A surface crowded with both positive and negative charges poses an awkward problem for a binder: a side chain that pairs with one residue may repel its neighbour, and burying either means stripping away water. The site considered here, on the VWFD domain of Caenorhabditis elegans vitellogenin-3, mixes lysines and acidic residues with small hydrophobic patches. The binder is a nanobody.

Target sequence: ATCKVGQSEVSTFDNVIYRAPLTTCYSLVAKDCSEQPRFAVLAKKINKNSEELLVKVVRREEEIVVKKSDDKFLVKVDEKKVNPTELEQYNIEILGDNLIVIRLPHGEVRFDGYTVKTNMPSVASQNQLCGLCGNNDGERDNEFMTADNYETEDVEEFHRSYLLKNEECE

Starting nanobody: EVQLVESGGGLVQPGGSLRLSCAASGFNIQYYKMSWVRQAPGKGLEWIGRIFVEGFTKYNPSLKSLVTISRDNSKNTLYLQMNSLRAEDTATYYCAREYNNDDSDEDTEGLYDYWGQGTTVTVSS

Predicted complex (target, then binder):
């Protein structure tokens, strides 16, 4: 199953499409919300006037941040820039000049600067996922479970619940 | 204004346990990476571990079996649980807010913009 998140639209793991404008604050795209979380994927706009995104992937004890800069991917792992020749040791691969792939436990993240795609095999997901991408449970009726663990029919309430607003973003 | 205030230090016997608290004001800790750092008398700073915004934790490998970092976002408070304490764990313990800027093209590893005054733990018979 694949979830797609762009600057203003989400297509969930269960193929529900809705409008969710990203901001310069991170939004939680997808996270392992099991008792032993293994990853989280977040996205934000680089600035309020850009269609380009900045993507963060947290894998257990690593924090990976990716954006496009001057038509190339700039990758930081734990706050330090990583040279393209070193990406393989982090299970990160750049395909051509326009796609970066970051491996997850039982899945991967694909990012082209504008759209982040999270690919999770159905058998590995086991409906423990949370975030804008939904829970990947094969059901379309219960996709809007907020970060506070209640269902809503209000897409904007659902979207806002996954926004990580702080004093330095808007 | 940003403030970090540690508490919970004191005298503890070897093998004992202690939980330190770090009360934050002026910002919400849930949106920042936070670290615990200690300084033994006459020694340099030693990083203990961090909690990420997303709730994951990372520890200094030499301390991993002895410590647990947690937070209570409703109380805006960071915790350090220490178990099986030894004389060499005698130190002043600090919480610190990590400075990082994901938008920047520069490295920001190992930078802290706010520190507490510290709380002293003495492990002694």

All structures are computer models, and the effects on binding are predicted from them rather than measured. Numbering is sequential along each chain, not by an antibody scheme. Each variant is built on the current lead, initially the starting nanobody.

## Variant 1

Y31Q replaces a CDR1 tyrosine lying against target L164, K165 and N166, while E106D shortens a CDR3 residue whose backbone hydrogen-bonds to target K76. The variant is predicted to bind about as tightly as the current lead and is not kept. Q31 bonds to the backbone of target K165, and D106 preserves the K76 bond, which plausibly needs no particular side-chain length.

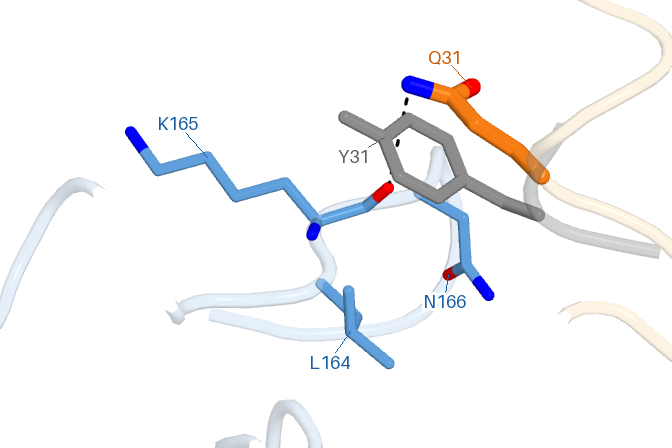
Y31Q beside target L164, K165 and N166, with the old side chain gray, the new one orange and target residues blue. Each close-up shows one of several predicted models, with close polar atoms joined by dashes; only those that persist from model to model count as bonds in the text.

## Variant 2

Y31L changes the same tyrosine, and Y99K alters a CDR3 residue without a stable partner. Scoring suggests essentially unchanged binding, so the lead stands. L31 still covers target L164 and N166, implying that an aliphatic side chain can stand in for the ring.

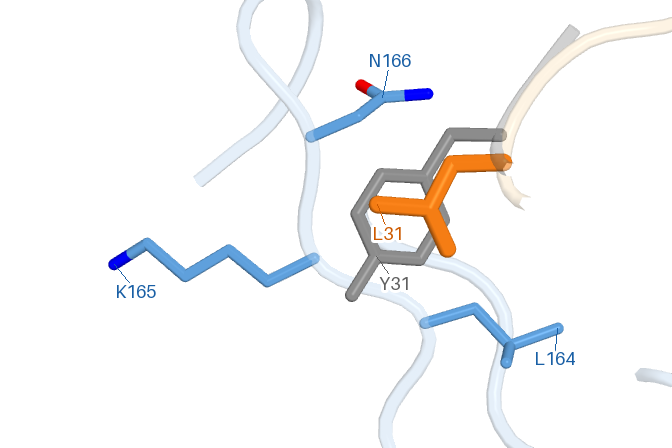
Y31L beside target L164, K165 and N166.

## Variant 3

Y31L now accompanies E98H, at a CDR3 glutamate with no lasting target contact. Relative to the current lead, predicted binding improves, and both mutations are carried forward. L31 again meets target L164 and N166, while H98 only grazes target E79. The difference from variant 2 could reflect either H98 or the retained Y99; the contacts offer no clear explanation.

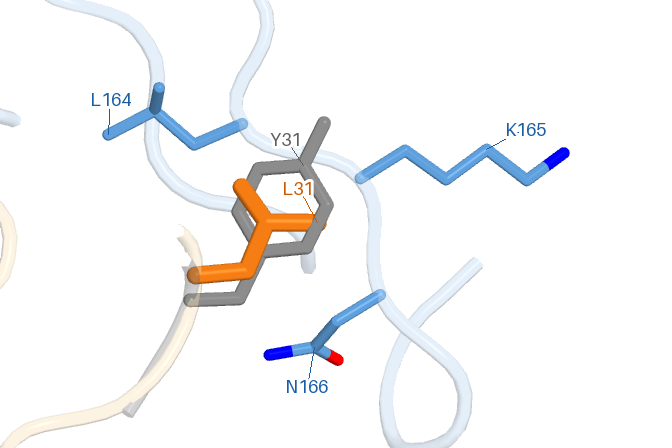
Y31L with target L164, K165 and N166.

## Variant 4

E54I removes a CDR2 glutamate that pairs with target K56 and rests on A40, L42 and V58. D107W replaces a CDR3 aspartate touching target K80 and the K81 backbone. With these mutations, predicted affinity falls, and neither is kept. W107 spreads across a target patch including V65, L74 and K76, but I54 loses the salt bridge. Added hydrophobic contact apparently fails to repay the lost polar bonds.

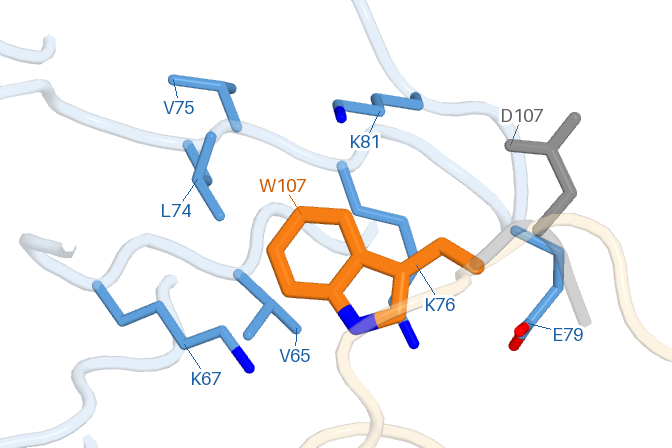
D107W among target V65, K67, L74, K76 and K81.

## Variant 5

F56D removes a CDR2 ring nestled against target P37, R38, F39, V58 and R60. In CDR3, S104W alters a backbone partner of target K76, and E109R a residue skimming target D78, E79 and K80. The variant is predicted to bind far less tightly than the current lead and is dropped. Its placement is too uncertain to assign contacts, so lost packing, added bulk and altered charge all remain possible causes.

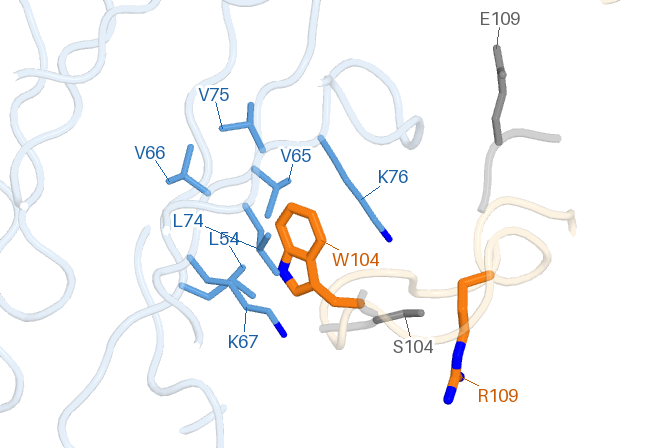
S104W and E109R, with target residues including V65, K67, L74 and K76.

## Variant 6

K58Y replaces a CDR2 lysine that touches target E61 and pairs with D78; G110H enlarges a residue at the fringe of target E79. Scoring suggests poorer binding, and the lead stands. Y58 keeps the E61 contact without the salt bridge, H110 finds no steady partner, and binder K64 and E54 also lose salt bridges. This acidic patch probably prefers a cation.

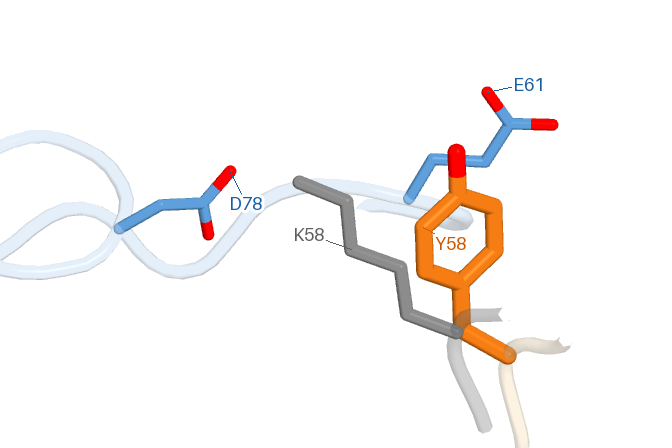
K58Y beside target E61 and D78.

## Variant 7

N100H and D113Y alter CDR3 near target E168, which hydrogen-bonds to the asparagine and lies close to the like-charged aspartate. Computed binding deteriorates relative to the current lead, so both are discarded. H100 reaches target Y26, N166 and E168, Y113 makes no stable contact, and binder N101 loses its backbone bond to target K76. These mixed changes do not readily explain the decline.

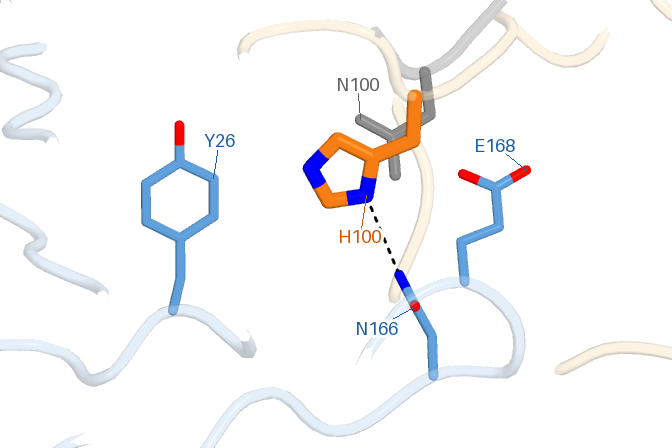
N100H among target Y26, N166 and E168.

## Variant 8

F52L changes a CDR2 ring resting on target E63, and H98D replaces the histidine grazing target E79. Predicted affinity stays about where it was, and the lead is retained. L52 meets target V58 and E61, while D98 has no steady partner. The nanobody shifts, and new CDR1 bonds to target A147 and D148 may offset losses at N166 and E167.

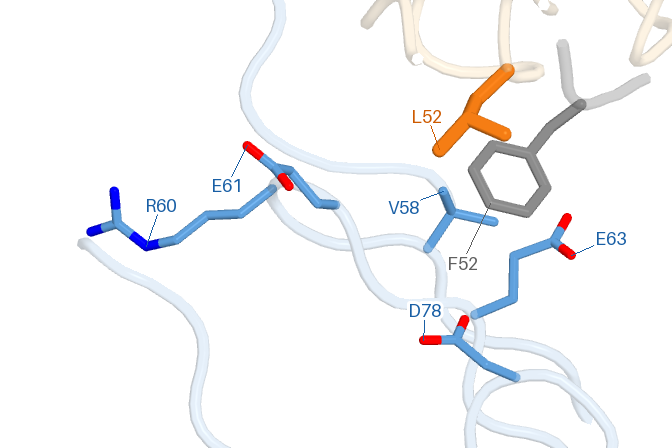
F52L near target V58, E61 and E63.

## Variant 9

H98V changes that histidine again, alongside T108D, at a residue bonded backbone to backbone with target E79. The variant is expected to bind about as tightly as the current lead and is set aside. V98 remains peripheral and D108 keeps the main-chain bond, which may explain the tolerance.

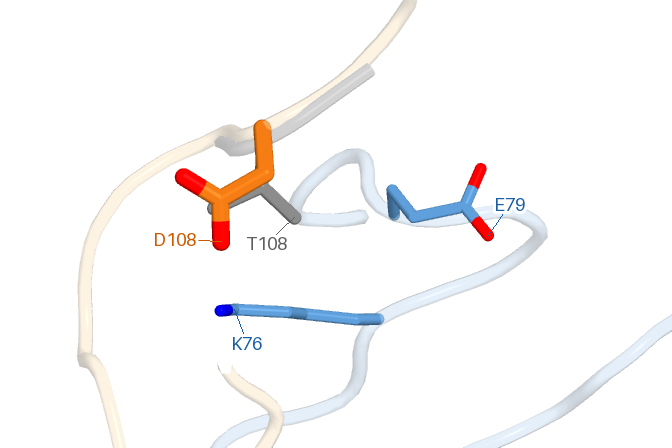
T108D beside target K76 and E79.

## Variant 10

D107A and T108R alter neighbours that hold the target's E79 to K81 loop through its backbone. Scoring suggests weaker binding, and neither is adopted. Both new residues merely brush the loop, so the loss of those hydrogen bonds is a likely cause.

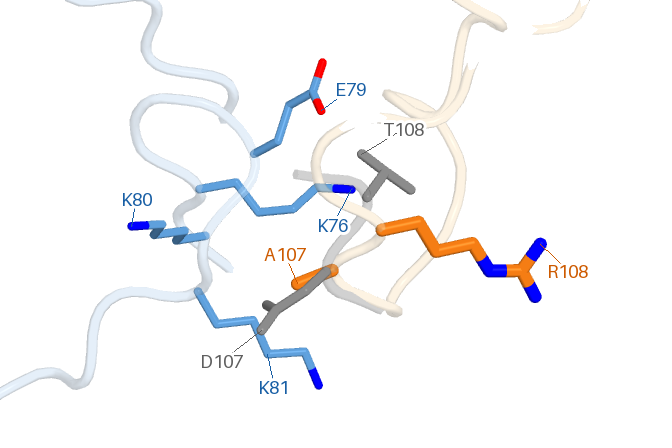
D107A and T108R near target K76, E79, K80 and K81.

## Variant 11

F52H replaces the ring on target E63, and E109Y a glutamate loosely touching target D78 to K80. Predicted binding persists roughly unchanged, as does the lead. H52 hydrogen-bonds to E63 and Y109 lies against E79 and K80, but binder E54 loses its salt bridge to target K56, perhaps cancelling these gains.

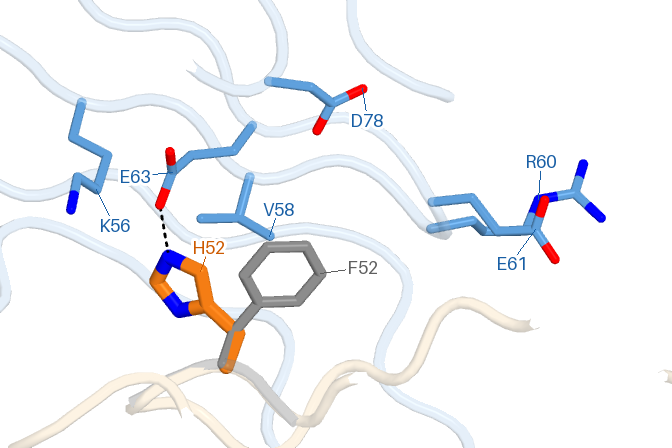
F52H near target K56, V58 and E63.

## Variant 12

D102F removes a CDR3 aspartate that bonds to target Y26 and pairs with K56; E106Y changes a backbone partner of target K76. Modelled affinity falls sharply, and the variant is rejected. F102 contacts target L54, V65, K67 and K76, and Y106 reaches K81, yet the aspartate's bonds vanish, as does the bridge from binder D103 to target K44. Aromatic packing seems a poor substitute for this polar network, although neither mutation is tested alone.

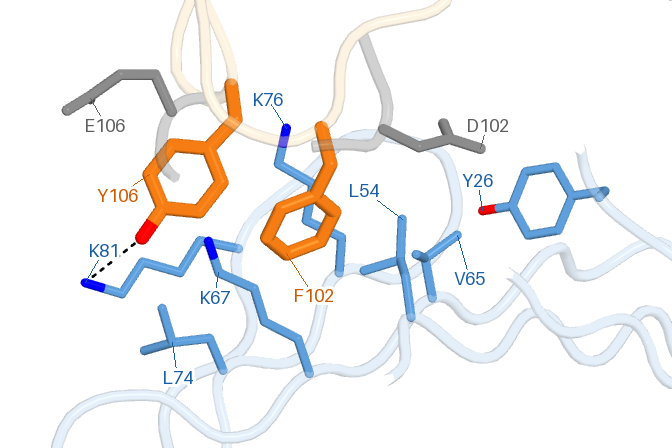
D102F and E106Y among target Y26, L54, V65, K76 and K81.

## Variant 13

F56T trims the ring lying on the target patch around P37 and F39, and T108D revisits the backbone partner of target E79. The variant is predicted to bind about as tightly as the current lead, which stays. T56 makes only glancing contact, but D108 pairs with target K76, and the nanobody shifts to reach A147 and D148. These additions may compensate for the missing ring.

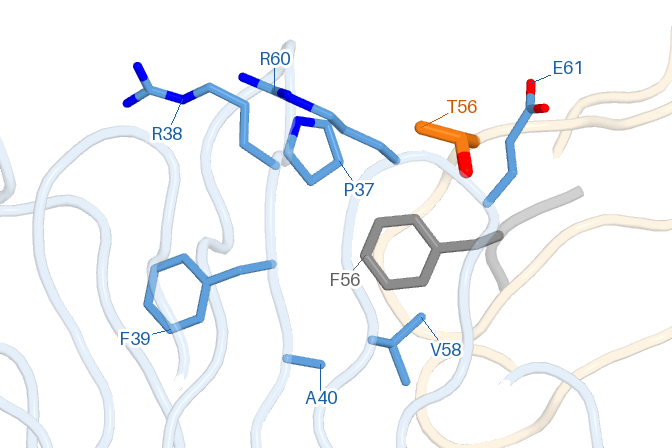
F56T near target P37, R38, F39, V58 and R60.

## Variant 14

F52L again replaces the ring on target E63, now with N101T, at a residue whose backbone bonds to target K76. Scoring suggests better binding, and this becomes the current lead. L52 contacts target V58 and E63, T101 keeps its backbone bond, and binder R50 engages target E61 and D78. Leucine may fit well beside V58, but neither F52L in variant 8 nor these R50 contacts in variant 11 came with a gain, so context probably matters.

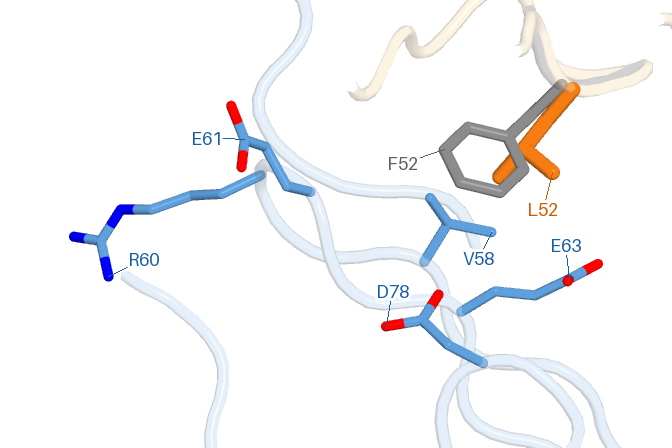
F52L with target V58, E61, E63 and D78.

## Variant 15

Q30R changes a CDR1 residue without a steady partner, N100D one that now only brushes target E168, and D103Y an aspartate paired with target K44. Predicted affinity rises, and all three are kept. D100 takes over the K44 salt bridge, while Y103 lies against target K44, I46 and L54 and bonds to the K45 backbone. R30 scarcely reaches target L164. The combination plausibly succeeds by adding packing without sacrificing the charge pair.

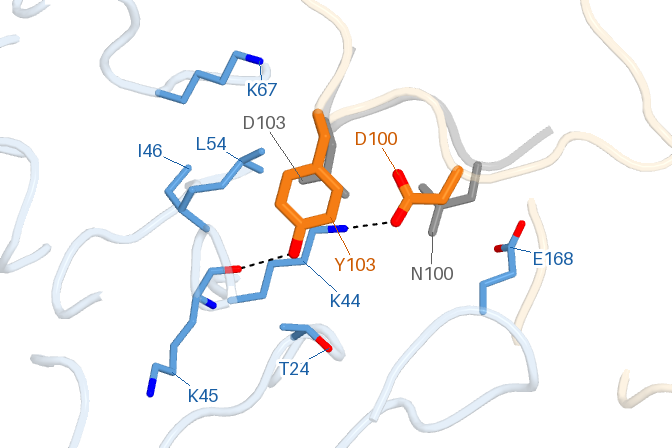
D103Y and N100D among target K44, K45, I46, L54 and E168.

## The resulting interface

The best design is variant 15, carrying Q30R, Y31L, F52L, E98H, N100D, N101T and D103Y. It is predicted to bind far better than the starting nanobody, and its interface is modelled with confidence.

Final sequence: EVQLVESGGGLVQPGGSLRLSCAASGFNIRLYKMSWVRQAPGKGLEWIGRILVEGFTKYNPSLKSLVTISRDNSKNTLYLQMNSLRAEDTATYYCARHYDTDYSDEDTEGLYDYWGQGTTVTVSS

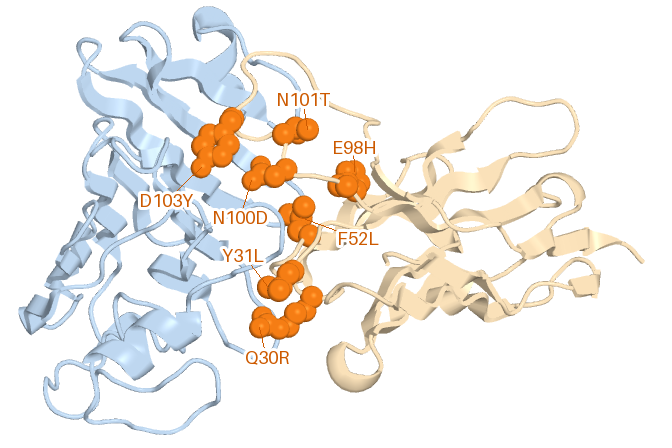
The final complex, with the target pale blue, the binder pale orange and mutated side chains as orange spheres.

The predictions favor a binder that answers each charged patch locally. Acidic residues at binder positions 54, 100, 102 and 105 meet target K56, K44 and K67, while basic residues at binder positions 33, 50, 58 and 64 meet target E61, E63, D78 and E79. CDR3 also holds target K76 and the E79 to K81 loop through backbone hydrogen bonds, an arrangement compatible with aspartate at 107 and threonine or aspartate at 108.

Around this network, the favored design places leucines at 31 and 52 and aromatic rings at 32, 56 and 103, although most mutations are judged only in combination. The changes to avoid are those that trade a salt bridge or loop hydrogen bond for bulk alone, as in the variants altering binder E54, K58, D102 and D107. Added packing fares best in these models when the target's charges keep their partners.